The starting design is a nanobody of 118 residues, modelled against a bacterial HIT domain-containing protein. Every structure here is a prediction, and every verdict on binding is computed from those structures rather than measured.

Target sequence: MQNVIYKDRDIYIEKQESQIPWLKIFTTEPYKELGDLPKELRVRLWDIYDIVESEMKSYYKPTKINMASFANIVSRVHIHVMARFEDDSHYPNPMWGEKLREATIELPDDKEFFERLVKALNS

Starting nanobody: QVQLVEYGGGSVQAGGYLRLSCVASGSDLSNYNMGWYRQAPGKERELVASIFPGGFAEYADSVKGRFTISRDNAKNTVYLQMNSLKPEDTAVYYCAASLLVSGPPDYWGQGTQVTVSS

Numbering runs sequentially along each chain, without an antibody scheme. The nanobody sits across the target's N-terminal strand and C-terminal helix. From CDR1, Asn31 lies against the helix and hydrogen-bonds to target Asn122. From CDR2, Pro53 meets target Val118, while Phe52, Phe56 and Glu58 surround target Lys7. From CDR3, Leu99 and Leu100 reach the helix, and Val101 makes a backbone hydrogen bond with target Val4.

What does leucine do in place of Asn33, in CDR1 of the nanobody? The candidate ranks about the same. Asparagine only grazes target Ile5, and leucine finds no lasting contact, so little seems to be at stake in this pose. Asn33 stays.

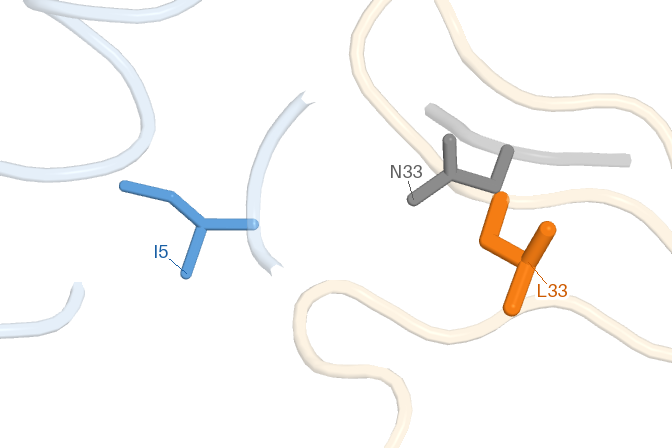
Leucine in place of Asn33 near target Ile5, with the old side chain gray, the new one orange and the target's residues blue. Only one of the repeated predictions is pictured each time, with dashes for its possible hydrogen bonds; the text counts only contacts that most of the models share.

How about leucine in place of Glu58, in CDR2? This mutation is predicted to impair binding, and the nanobody can no longer be placed reliably. Glutamate forms a salt bridge with target Lys7, which an uncharged leucine cannot supply, and that is the likely cost.

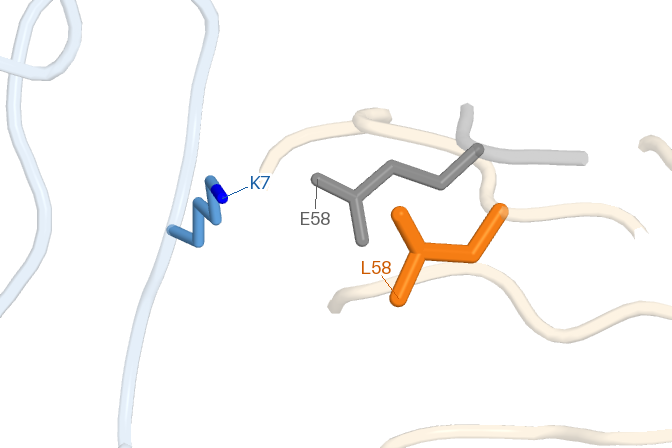
Leucine in place of Glu58, with target Lys7.

What follows from tyrosine in place of Phe56 together with asparagine in place of Leu100? Computed binding goes down, and the pose becomes uncertain. Phe56 lies along target Lys7, Asp8 and Arg9, and Leu100 against Ile5 and Phe114. A polar asparagine plausibly suits those greasy neighbours poorly, but the two mutations cannot be judged separately.

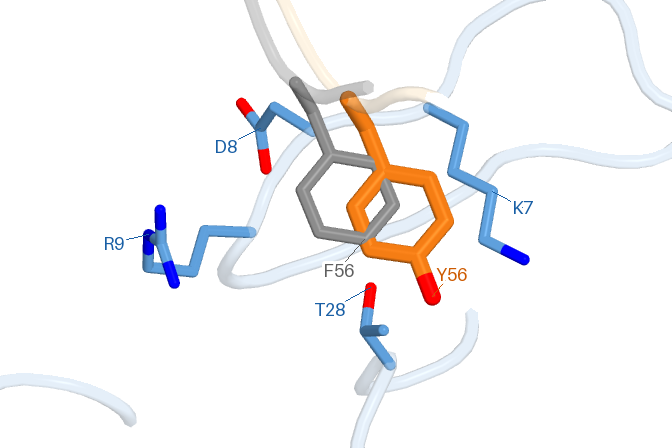
Tyrosine in place of Phe56, with target Lys7, Asp8, Arg9 and Thr28.

And tryptophan in place of Leu100, by itself? It ranks worse, with no dependable pose. Tryptophan is hydrophobic too, but its broad, rigid rings may not fit where leucine meets target Ile5 and Phe114.

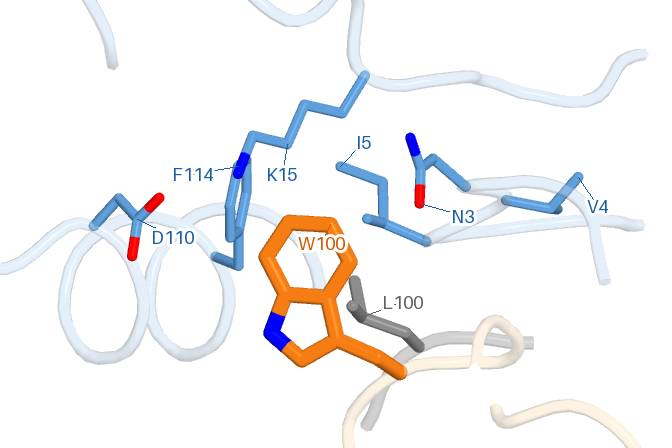
Tryptophan in place of Leu100, with target residues including Ile5, Lys15 and Phe114.

What if we combine arginine in place of Asn31 with glutamate in place of Phe52? Predicted affinity decreases, and no convincing arrangement emerges. Arginine brings positive charge to a position beside target Lys119, while glutamate removes the ring resting on target Lys7. Either could be responsible, and the starting design remains the best so far.

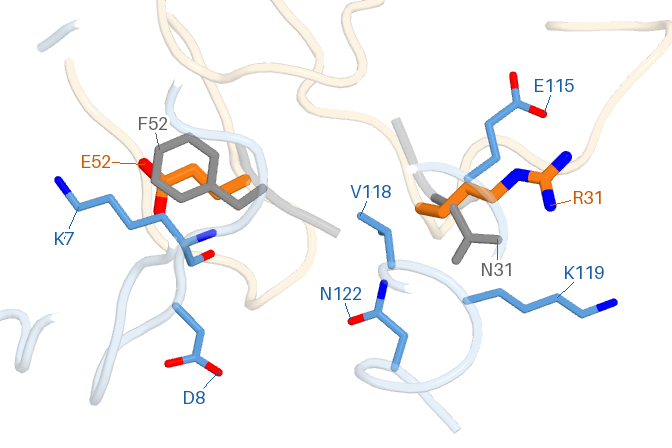
Arginine in place of Asn31 and glutamate in place of Phe52, with target residues including Lys7, Val118, Lys119 and Asn122.

How does valine fare in place of Pro53, in CDR2? It is predicted to improve binding. Valine keeps proline's contact with target Val118 and adds Tyr6. Elsewhere, Asn33 gains a hydrogen bond to the backbone of target Ile5, and the backbone of Phe56 gains one with Lys7, although Val101 loses its packing against Val4. Releasing proline's ring constraint may let the loop settle along the strand. This becomes the best design so far.

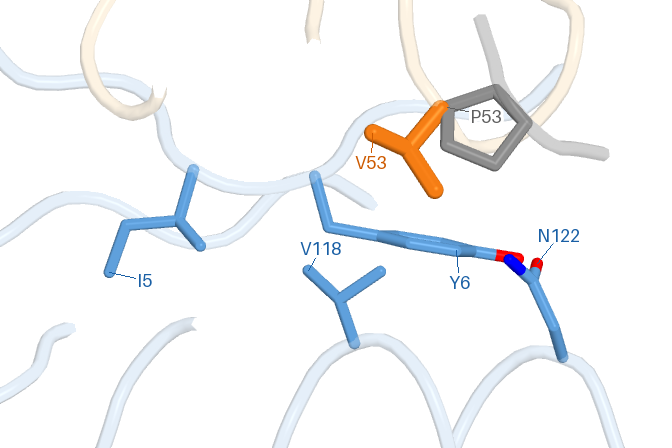
Valine in place of Pro53, with target Ile5, Tyr6, Val118 and Asn122.

What happens next door, with tyrosine in place of Gly54? The candidate ranks far worse and has no reliable pose. Glycine just brushes target Tyr6, Lys7 and Asp8, so the loop probably passes too close to accommodate a large side chain.

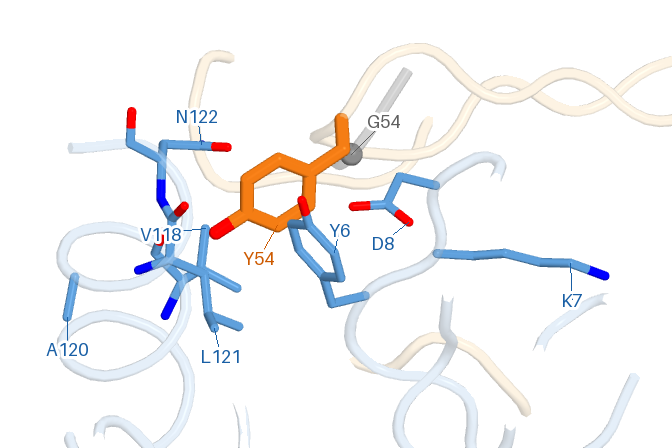
Tyrosine in place of Gly54, laid onto the earlier design's pose, with target residues including Tyr6, Lys7 and Asp8.

And tyrosine in place of Val53? Computed binding goes down sharply, leaving the placement in doubt. Valine sits against target Tyr6 and Val118, where strand and helix meet, and that space appears too tight for an aromatic ring.

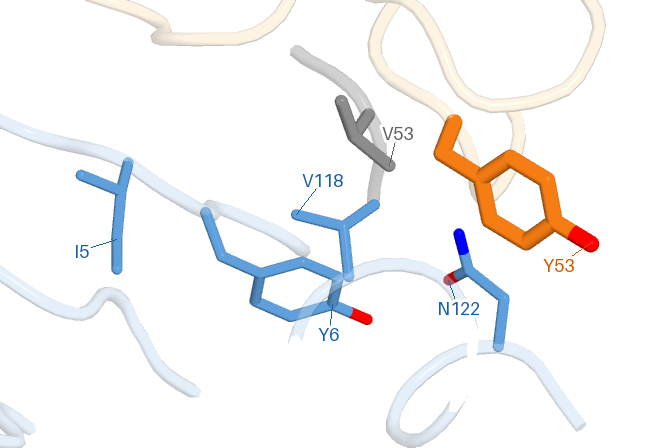
Tyrosine in place of Val53, with target Ile5, Tyr6, Val118 and Asn122.

What comes of tyrosine in place of Phe56 alongside proline in place of Leu99? Predicted affinity is essentially unchanged. Tyrosine reproduces phenylalanine's contacts with target Lys7, Asp8, Arg9 and Thr28. Proline gives up leucine's contacts with Lys111 and Glu115, and Asn33 loses its hydrogen bond, but Leu100 and Val101 touch more of the helix. Gains may offset losses, and neither mutation is kept.

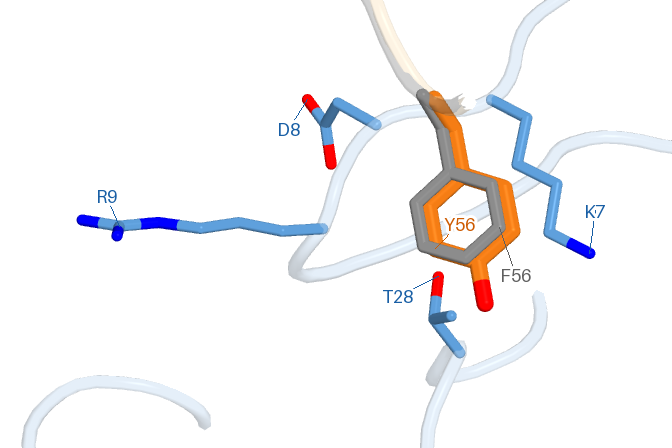
Tyrosine in place of Phe56, with target Lys7, Asp8, Arg9 and Thr28.

How does the design respond to threonine in place of Asn31 plus arginine in place of Gly54? It ranks worse. Threonine only skims target Val118, where asparagine was seated. Arginine reaches target Asp8 but also approaches the like charge of Arg44, and Asn33 loses its bond to the strand. Repulsion may contribute, though this pairing isolates neither mutation.

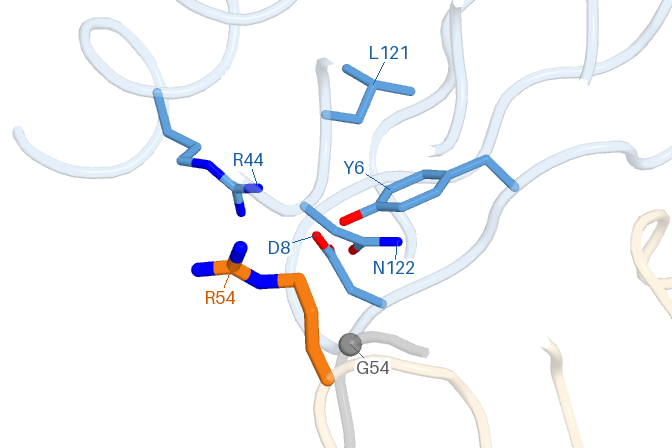
Arginine in place of Gly54, with the old binder laid onto the new pose and target residues including Asp8 and Arg44.

What about glutamate in place of Phe56? Predicted affinity decreases steeply, and the model settles on no trustworthy pose. Target Lys7 and Arg9 might seem to invite an acid, but Asp8 lies between them. Their long side chains also offer hydrocarbon surface, which a flat ring probably covers much better.

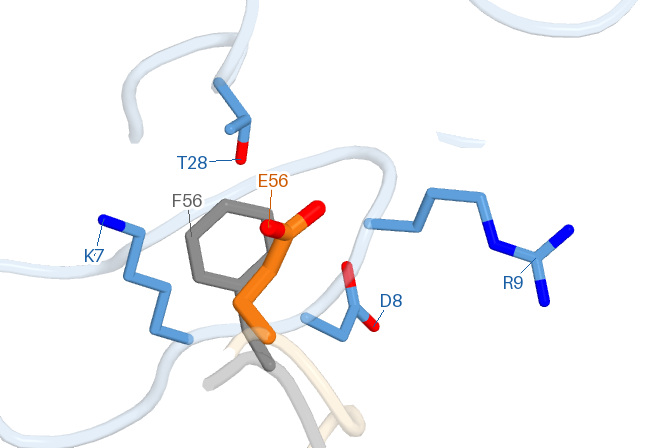
Glutamate in place of Phe56, with target Lys7, Asp8, Arg9 and Thr28.

Where do we stand with tyrosine in place of both Asn31 and Phe56? Computed binding goes up. Tyr31 lies against target Glu115, whereas asparagine touched Val118, and Tyr56 retains phenylalanine's contacts. The gain comes despite a lost salt bridge between nanobody Asp106 and target Lys111. The new helix contact is a possible explanation, but neither mutation is tested alone. Both go forward into the best design so far.

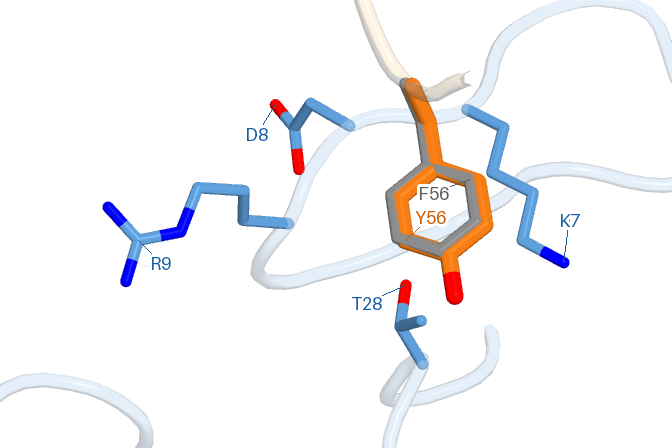
Tyrosine in place of Phe56, with target Lys7, Asp8, Arg9 and Thr28.

What does alanine do in place of Val53? This candidate ranks better and is carried forward. Alanine still touches target Val118 but lets go of Tyr6, and Leu100 leaves Ile5. Meanwhile, Tyr31 gains target Lys119 and Leu99 gains Glu115. A small, non-proline residue here may let the neighbouring loops seat more comfortably on the helix.

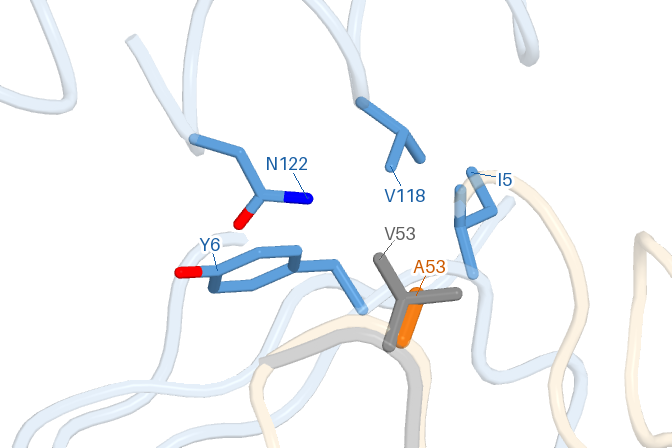
Alanine in place of Val53, with target Ile5, Tyr6, Val118 and Asn122.

Now, what of arginine in place of Gly54 on its own? It is predicted to impair binding. The pose shifts, and glycine's backbone hydrogen bond with target Lys7 disappears, as does the bond from Asn33 to Ile5. Arginine again meets Asp8 while nearing Arg44. Given the tyrosine result, bulk seems the shared problem, with repulsion perhaps adding to it.

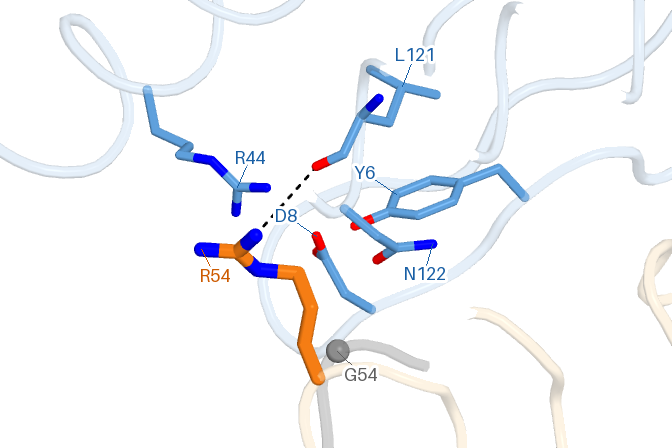
Arginine in place of Gly54, with the old binder laid onto the new pose and target residues including Tyr6, Asp8 and Arg44.

How does lysine in place of Leu100 compare? Predicted affinity decreases. Leucine now rests against target Asn3, Val4 and Lys15. Lysine keeps Lys15 and reaches Phe114, but leaves the other two and sets a positive charge beside another. Across the variants here, a medium-sized, uncharged, hydrophobic side chain appears to fit best.

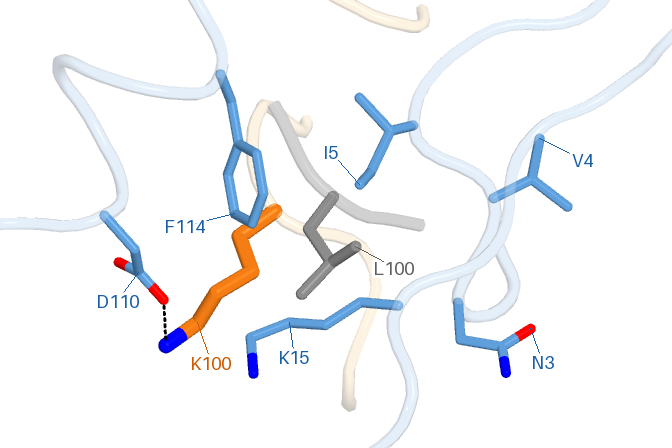
Lysine in place of Leu100, with target residues including Asn3, Val4, Lys15 and Phe114.

What is the effect of arginine in place of Met34, in CDR1? The candidate ranks worse. Neither side chain touches the target consistently, so direct contacts do not explain it. This position usually points into a nanobody's core, where a charge could disturb the loop, and Tyr31 does lose target Glu115.

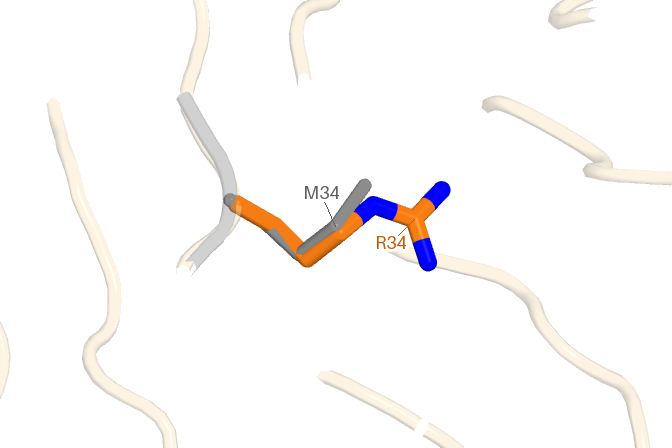
Arginine in place of Met34, with no target residue close enough to be drawn.

And arginine in place of Asn33? Computed binding goes down a long way. Asparagine's hydrogen bond to the backbone of target Ile5 vanishes, arginine finds no stable partner, and Val101 loses its backbone bond with Val4. Leucine was tolerated before the Asn33 bond had formed, so the damage may reflect both that lost bond and arginine's length and charge.

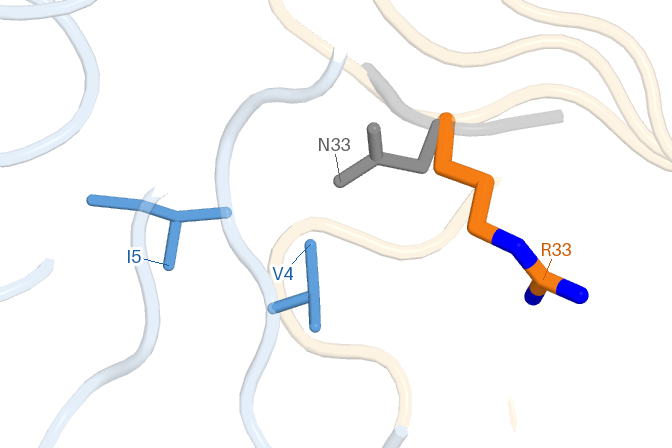
Arginine in place of Asn33, with target Val4 and Ile5.

The best design overall has tyrosine in place of Asn31, alanine in place of Pro53 and tyrosine in place of Phe56. It ranks far better than the start, and its interface is predicted with confidence.

Final nanobody: QVQLVEYGGGSVQAGGYLRLSCVASGSDLSYYNMGWYRQAPGKERELVASIFAGGYAEYADSVKGRFTISRDNAKNTVYLQMNSLKPEDTAVYYCAASLLVSGPPDYWGQGTQVTVSS

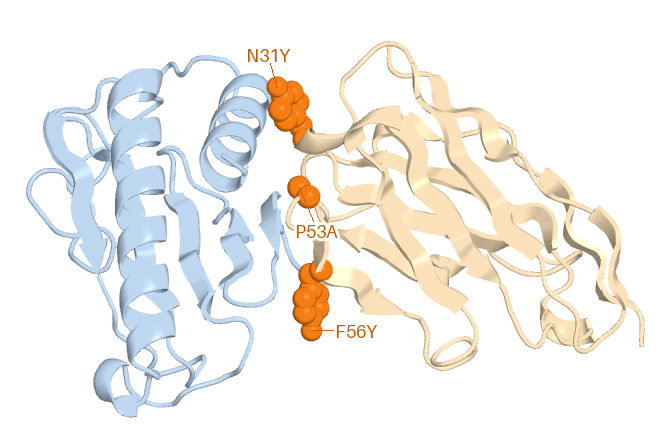
The whole final complex, with the target pale blue, the binder pale orange and the side chains that differ from the start as orange spheres.

So what does this target want? The predictions favor a binder that hydrogen-bonds to the backbone from target Val4 to Lys7, here through Asn33, Gly54, Tyr56 and Val101. Around target Lys7, they favor an aromatic ring at binder position 56 and an acid at 58, with Phe52 alongside. Position 53 does best with a small side chain facing target Val118, position 54 with glycine, and position 100 with leucine. Tyr31 and Leu99 cover the helix, though their individual contributions remain untested.

The predictions disfavor bulk at binder positions 53 and 54, an acid at 56, loss of the acid at 58, tryptophan or lysine at 100, and arginine at 33 or 34. Although the target's surface carries many charges, the modelled gains appear to come from close fit along the strand and helix, and no candidate that adds a charge ranks better.